The binder, a nanobody, covers a strand surface on a Treponema type II toxin-antitoxin system RelE/ParE family toxin, along with neighbouring loops and parts of two helices.

Target sequence: MPNTIHYSPEALADMDDTYDYIRFELQNPIAAKNTIDGIRNAIQDLKTLDNIGVKVFLPNGLETAYRFIHFKKYLIFYRQIEHDVFIDRIMHESRDYIRILFGDVIK

Starting nanobody: QVQLVESGGGLVQAEGSLRLSCLVSGDISSLYILGWYRQAPGKQREFVARILFDGDTYYADSVRGRFTISKDNSKKTLYLQMGSLQPEDTAVYYCRLIDLFDYWGQGTQVTVSS

A model of the two together, with the target as the first chain:
């Protein structure tokens, strides 16, 4: 049975922001489309392949409920719960994802 | 520390109703997933309902239309309104929080008599 993909509102906004940055700030409409298409295609792999992403650990070594997959320099953060895959955030690998994802609960 | 405490279980007649509560204490992120699971004796724990931080809800087919999941952010409480209860709904019901970590409550017993 294939998994069901669910996008958070934040992940959808992240994709829009990524597209807009590449399309308008970098003035590269071809790369903007290719990047978004690539991210969508990478997410589709999660429909049929369980737990293929890299586990997310805190700096102190504790394993979290999160995984990520890559497309180019973008990380796609998700949680898989039974046959449901929740796409939480999508961001460039250079960003401090621990702070962005967990800043409210990590001291 | 995050803690989950279920309440509201009990004995109810078939076709009856119950409302379960789960009090969430501690700090949780803005991307949390809350849900209810249940386990009947000798069976595996199964998904019942899930509510996301943004209010989106999901239900197992066996309870769709009979159960309603909701939350009250001001009281930090997750609810499960169970209607049209049947004997096969008899189980221990568990609150689950999936946030930074995966947390479970200790459960509350629901028994539906025929």
């Amino acid at each position: 049975m294939p998994n069901t993909i669910h996008y958070s509102p934040e992940a959808l906004a992240d994709m829009d922001d990524t597209y807009d940055y590449i399309r308008f700030e970098l003035q590269n409409p071809i790369a903007a489309k290719n990047t978004i298409d690539g991210i969508r295609n990478a997410i589709q792999d999660l429909k049929t392949l369980d737990n293929i992403g890299v586990k997310v650990f805190l700096p102190n070594g504790l394993e979290t409920a999160y995984r990520f997959i890559h497309f180019k320099k973008y990380l796609i953060f998700y949680r898989q719960i039974e046959h449901d895959v929740f796409i939480d955030r999508i961001m460039h690998e250079s960003r401090d994802y621990i702070r962005i994802l967990f800043g409210d609960v990590i001291k | 520390q995050v803690q989950l405490v279920e309440s509201g279980g009990g004995l109810v007649q078939a076709e009856g109703s119950l409302r379960l509560s789960c009090l969430v204490s501690g700090d949780i992120s803005s991307l949390y997933i809350l849900g209810w699971y249940r386990q009947a004796p000798g069976k595996q724990r199964e998904f019942v309902a899930r509510i996301l931080f943004d209010g989106d809800t999901y239900y197992a087919d066996s309870v769709r239309g009979r159960f309603t999941i909701s939350k009250d952010n001001s009281k930090k409480t997750l609810y499960l309104q169970m209607g049209s209860l049947q004997p096969e709904d008899t189980a221990v019901y568990y609150c689950r929080l999936i946030d930074l970590f995966d947390y479970w409550g200790q459960g509350t017993q629901v028994t539906v008599s025929s």

Numbering is sequential along each chain, not by an antibody scheme. All structures and effects here are computed, not measured. Each step makes substitutions in the reference, the best design so far.

## Step 1: D27I, L52M

In CDR1, D27 grazes target V105; in CDR2, L52 rests on target F86. Predicted affinity after D27I and L52M stands about level with the reference, which is kept. I27 now lies against V105 and M52 still meets F86, so the extra hydrophobic contact brings no evident benefit.

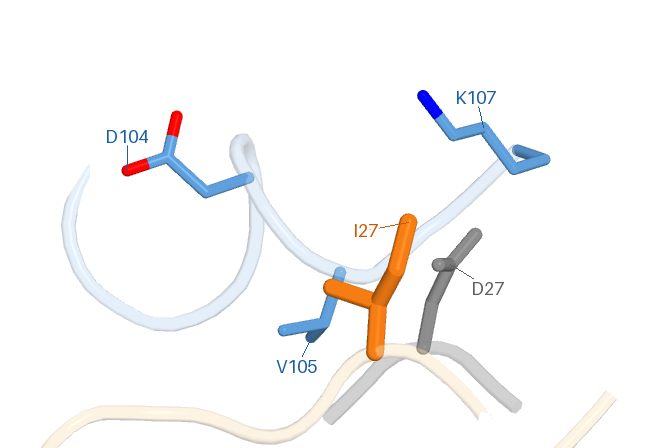
D27I near target D104, V105 and K107, with the old side chain gray, the new orange and the target blue. These views use one predicted model apiece and draw its polar contacts as dashes; some don't hold up in repeat predictions, and the text doesn't count them.

## Step 2: D27N, L31N

D27 again starts at the edge of target V105, while L31 of CDR1 touches target R89 and hydrogen-bonds through its backbone to target R79. The predicted verdict on D27N with L31N is a gain, making this the reference. N27 contacts V105 and bonds to the backbone of target D104; N31 keeps the R79 bond but leaves R89. Amides may suit these charged surroundings, though neither substitution is isolated.

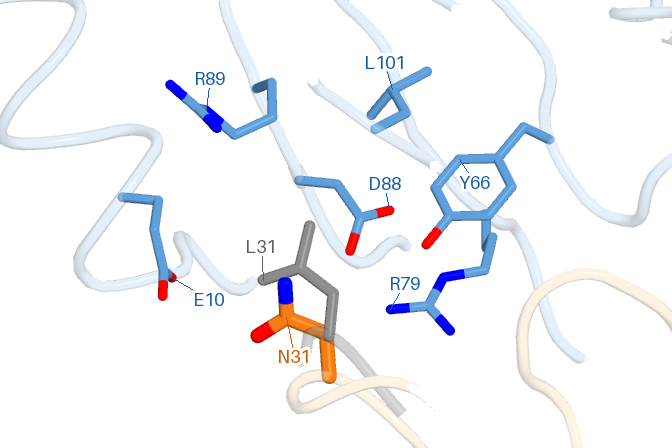
L31N among target E10, R79, D88 and R89.

## Step 3: N27P, S29D, Y32H

N27 holds target D104 and V105, while S29 and Y32 skim target V105 and R79, respectively. With N27P, S29D and Y32H, the modelled complex weakens sharply. None of the new residues keeps a stable contact. Proline cannot donate a hydrogen bond, and D29 may be repelled by D104.

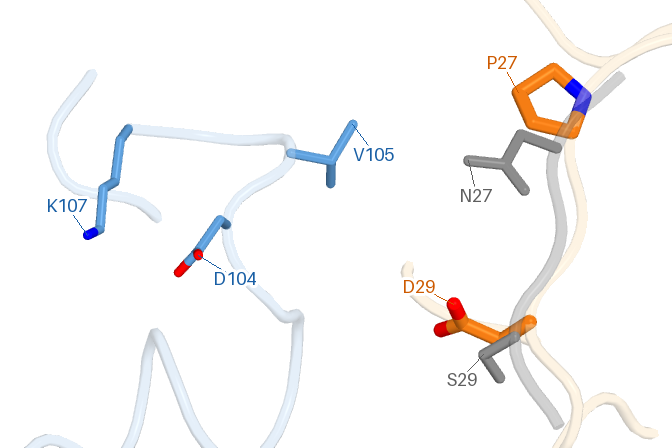
N27P and S29D near target D104, V105 and K107.

## Step 4: L100Q, F101G

In CDR3, L100 nestles among target L58, T64, F102 and V105, pairing backbones with target A65. F101 covers target L58 and L62 through T64. After L100Q and F101G, the binder shows a large loss in predicted affinity. It cannot be placed reliably, probably because a polar amide and a glycine leave this hydrophobic patch unfilled.

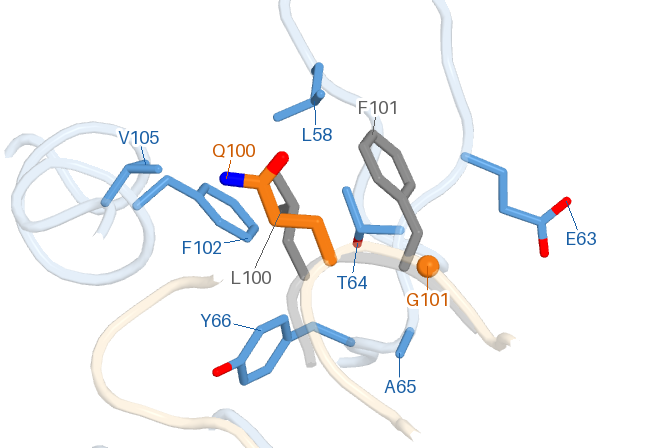
L100Q and F101G beside target L58, T64, F102 and V105.

## Step 5: N27Y, S29Y, D99V

N27 bonds to target D104, S29 brushes target V105, and D99 of CDR3 sits loosely by target A65, Y66, R79 and V105. Computed affinity after N27Y, S29Y and D99V falls below the reference. Neither tyrosine settles on the target and V99 stays peripheral. Binder N31 gains a bond to target E10, apparently too little to offset the lost contacts at position 27.

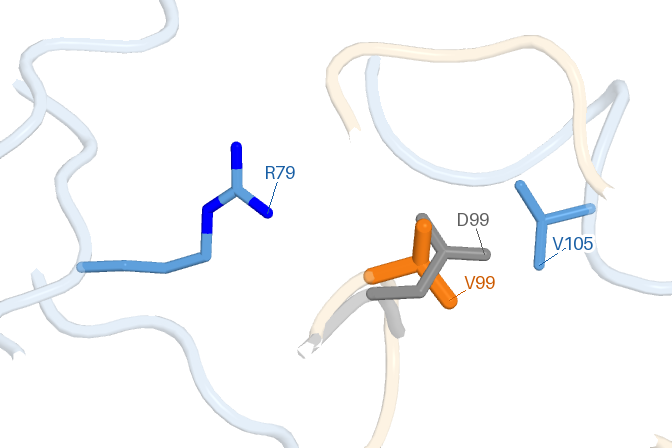
D99V near target R79 and V105.

## Step 6: I33L, I98D, L100S

I33 of CDR1 lies across target R79, I81 and F86. I98 of CDR3 touches I81 and bonds to R79 through its backbone, and L100 fills the hydrophobic patch. For I33L, I98D and L100S, the predicted verdict is a heavy loss. No dependable binding mode emerges, plausibly because two nonpolar anchors turn polar at once.

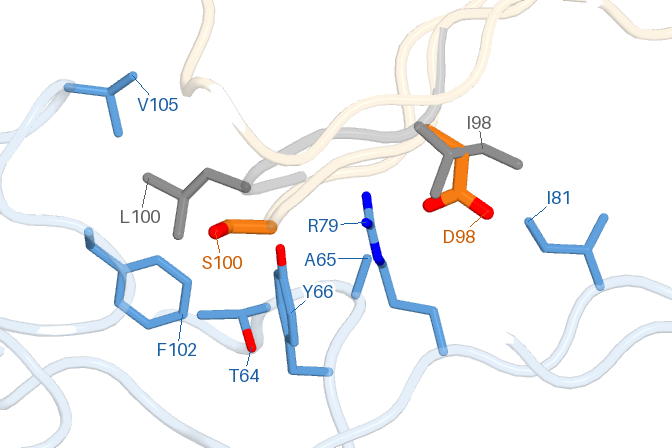
L100S and I98D, laid onto the earlier design's pose, near target R79, I81, F102 and V105.

## Step 7: Y32M, Y58T, I98Y

Y32 grazes target R79, Y58 of CDR2 leans on and hydrogen-bonds to target H6, and I98 meets target R79 and I81. With Y32M, Y58T and I98Y, the modelled complex weakens. Y98 keeps those contacts and adds target A65 and Q80, while M32 remains marginal. However, T58 loses H6 and binder F101 loses target E63, which may outweigh the new contacts here and elsewhere.

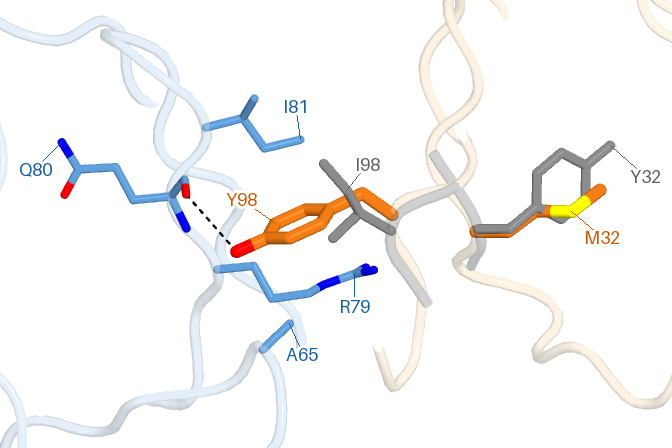
I98Y and Y32M near target A65, R79, Q80 and I81.

## Step 8: N27H, Y32W, L100I

N27 engages target D104 and V105, Y32 skims target R79, and L100 occupies the patch around target F102. After N27H, Y32W and L100I, the binder gains predicted affinity and becomes the reference. H27 and W32 reproduce their predecessors' contacts. I100 keeps the backbone pairing with target A65 and trades target L58 for I106. Its branched shape may fit better, but the credit cannot be divided.

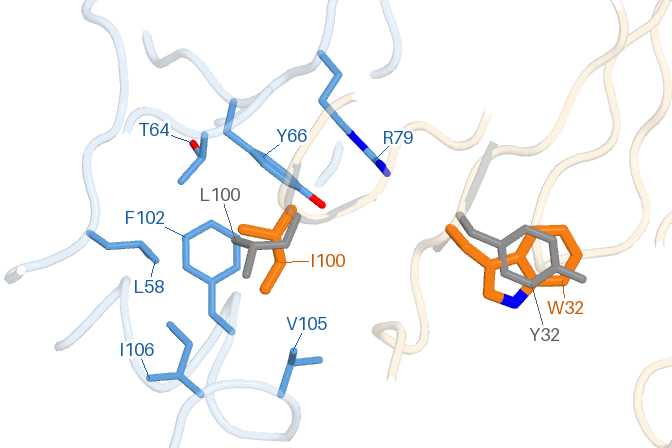
L100I and Y32W with target L58, R79, F102, V105 and I106.

## Step 9: I33S, D54A

I33 spans target R79, I81 and F86, whereas D54 of CDR2 only brushes target P9. Predicted affinity after I33S and D54A stands far below the reference, and the docking becomes uncertain. I33S is the likelier cause, since serine would leave a polar gap at the centre of the interface.

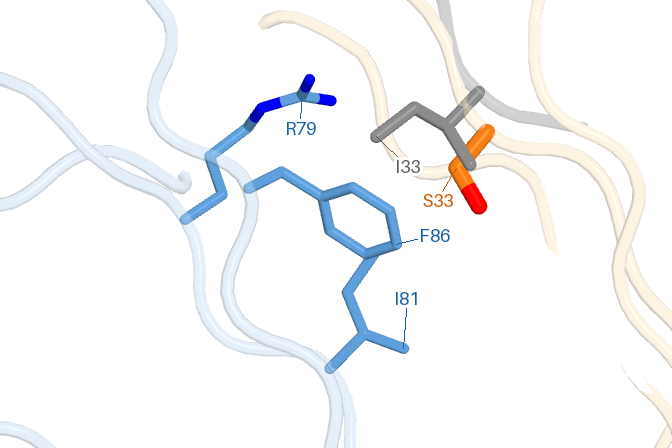
I33S facing target R79, I81 and F86.

## Step 10: I33D, R50W, I100F

I33 and R50 both contact target I81 and F86, and R50, in CDR2, forms salt bridges with target E82 and D84. I100 sits against target F102, V105 and I106. The computed verdict on I33D, R50W and I100F is a severe loss, with no trustworthy complex. Burying an acid, removing the salt bridges and crowding the patch could each contribute.

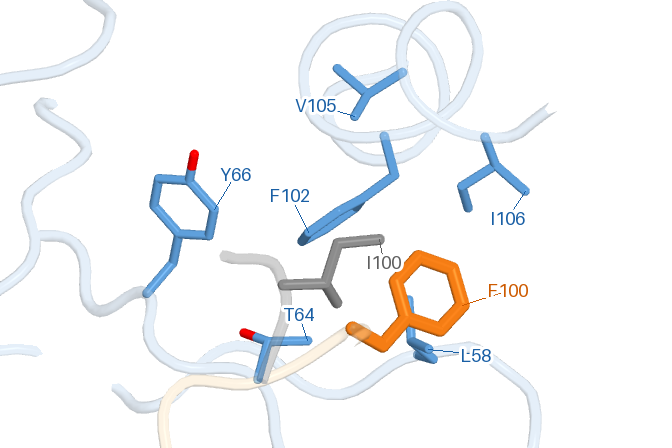
I100F among target T64, F102, V105 and I106.

## Step 11: D54S, D99E

D54 lightly touches target P9, and D99 lies loosely by target A65, Y66 and R79. With D54S and D99E, the modelled complex weakens. S54 loses its slight contact, while E99 gains a backbone bond to R79. These small changes do not explain the decline.

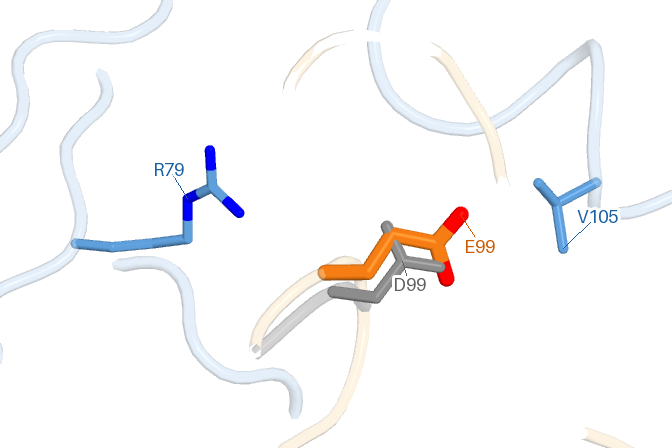
D99E near target R79 and V105.

## Step 12: W32Q, I33L, R50F

W32 skims target R79, I33 covers target R79, I81 and F86, and R50 pairs with target E82 and D84. After W32Q, I33L and R50F, the binder loses much predicted affinity and has no well-defined placement. Phenylalanine cannot complement the acids, and leucine may fit the strands less well than isoleucine.

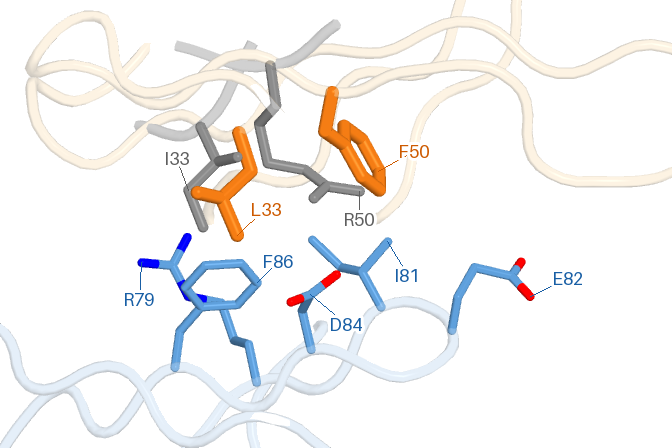
I33L and R50F opposite target I81, E82, D84 and F86.

## Step 13: H27D, L52Y

H27 contacts target D104 and V105; L52 touches only target F86. Predicted affinity after H27D and L52Y stands above the reference, and both are carried forward. Y52 spans target H6 and F86, while D27 gives up the D104 bond. Binder S30 now bonds to D104, F53 reaches F86, and D54 settles on target P9. The aromatic ring may seat CDR2 more fully than leucine or methionine.

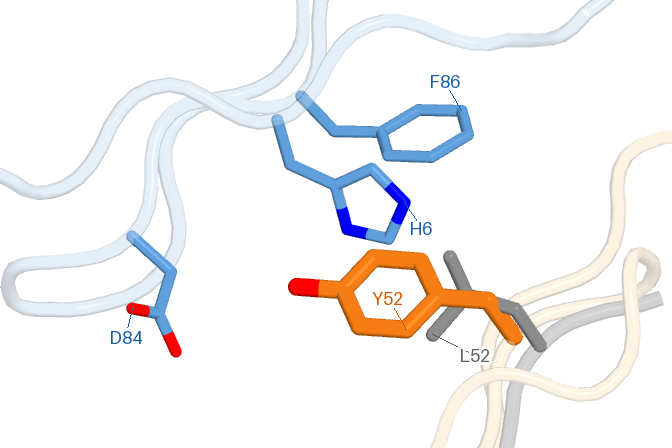
L52Y beside target H6, D84 and F86.

## Step 14: Y58Q, I98T

Y58 rests against and bonds to target H6; I98 meets target R79 and I81. The predicted verdict on Y58Q with I98T is a loss. Q58 bonds to target H6 and D84, and T98 keeps its predecessor's contacts, but neither position 58 nor binder Y52 lies against H6 any longer. Hydrogen bonds seem a poor replacement for ring contact here.

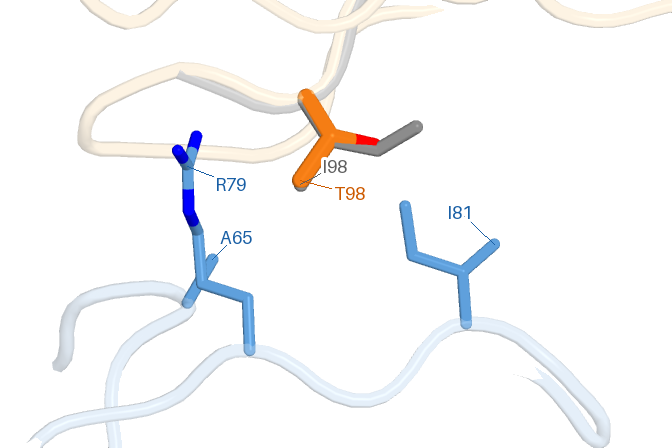
I98T near target A65, R79 and I81.

## Step 15: F53H, R96S

F53 of CDR2 covers target P9, E10 and F86, and R96 of CDR3 forms a salt bridge with target E82. With F53H and R96S, the modelled complex weakens greatly. H53 has only a hydrogen bond to E10, and S96 just grazes target I81. Binder Y37 loses its bond to E82, while Y52 and D56 lose contacts with target H6. Removing both a hydrophobic face and a charge pair probably loosens the whole region.

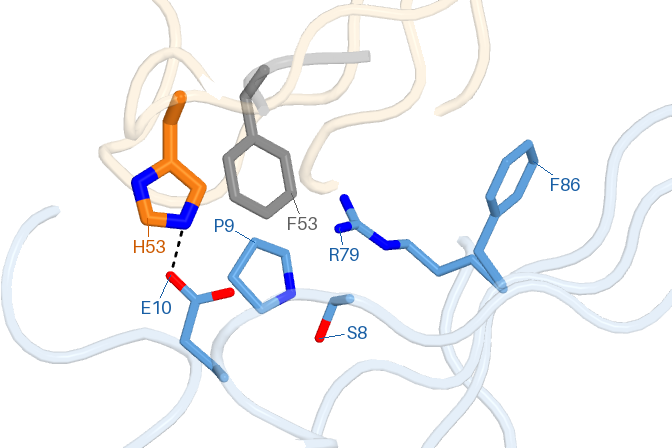
F53H near target P9, E10 and F86.

## Step 16: S29Q, D54S, I98R

S29 brushes target D104 and V105, D54 rests on target P9, and I98 engages target R79 and I81. After S29Q, D54S and I98R, the binder shows a steep loss in predicted affinity and no reliable orientation. A docked complex survived D54S earlier, so suspicion falls mainly on R98, a positive charge beside R79.

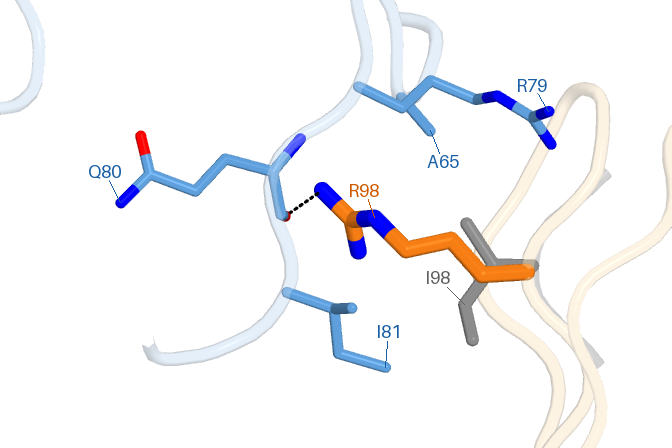
I98R near target A65, R79, Q80 and I81.

## Step 17: N31L, R50Y, D56T

N31 bonds through its backbone to target R79, R50 pairs with target E82 and D84, and D56 of CDR2 bonds to target H6. Computed affinity after N31L, R50Y and D56T stands far below the reference. L31 keeps its bond and touches target D88; Y50 meets target I81 and F86 and hydrogen-bonds to D84. The salt bridges are gone, though, T56 lets go of H6, and neighbouring contacts fray. Added hydrophobic contact apparently cannot replace these polar links.

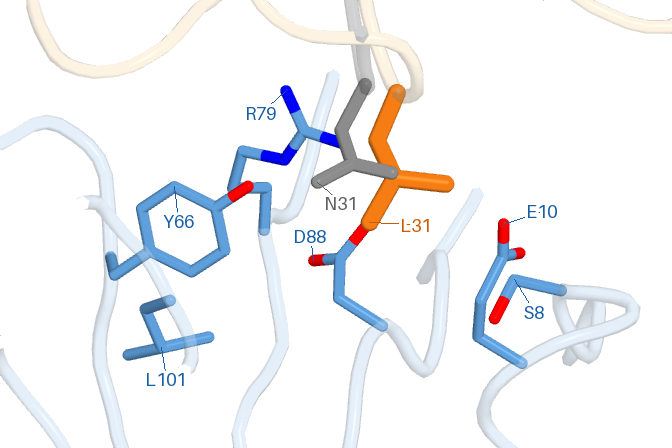
N31L among target E10, R79 and D88.

## Step 18: S30H, R50S, Y52R

S30 bonds to target D104, R50 pairs with target E82 and D84, and Y52 spans target H6 and F86. For S30H, R50S and Y52R, the predicted verdict is a large loss. H30 bonds to target E10 instead, S50 makes no lasting contact, and R52 keeps only F86. Despite scattered new contacts, binder Y37 loses its E82 bond and F53 slips off E10 and F86. Losing the arginine at 50 again looks costly.

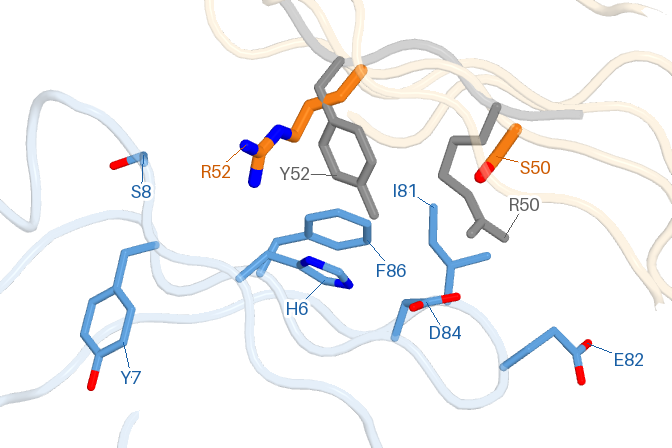
Y52R and R50S near target H6, E82, D84 and F86.

## What the target asks of a binder

The best design comes from step 13 and carries L31N, Y32W, L52Y and L100I, with position 27 back at aspartate. Its interface is confidently modelled, and its predicted affinity is far above that of the start.

Final nanobody: QVQLVESGGGLVQAEGSLRLSCLVSGDISSNWILGWYRQAPGKQREFVARIYFDGDTYYADSVRGRFTISKDNSKKTLYLQMGSLQPEDTAVYYCRLIDIFDYWGQGTQVTVSS

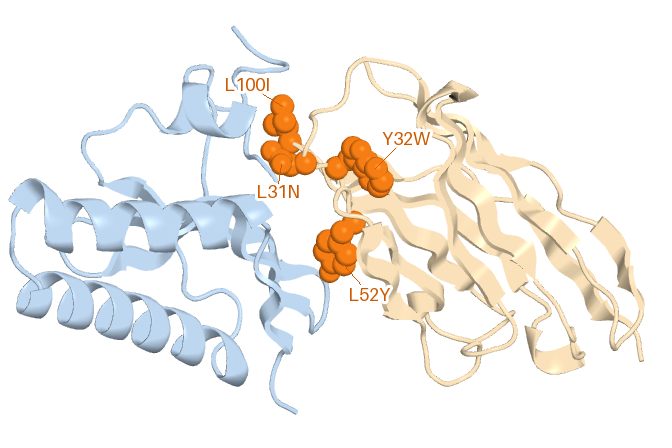
The whole final complex, target pale blue and binder pale orange, with side chains that differ from the start as orange spheres.

The predictions favor isoleucines at binder 33 and 98 over target R79 and I81, and arginines at 50 and 96 against target E82 and D84, supported by framework Y37. They favor aromatics at 52, 53 and 58 over the surface formed by target H6, P9 and F86. CDR3 does best with an aliphatic residue at 100 against target F102, V105 and I106, and phenylalanine at 101 along target L58 to T64. Small polar residues suit the rim, where binder S30, N31 and D56 bond to target D104, R79 and H6, respectively.

Because every step combines substitutions, these preferences are inferences. The models argue against replacing I33 or R50, charging position 98, making 100 polar, or trading the CDR2 rings for hydrogen bonds. New contacts elsewhere never made up for losing these anchors.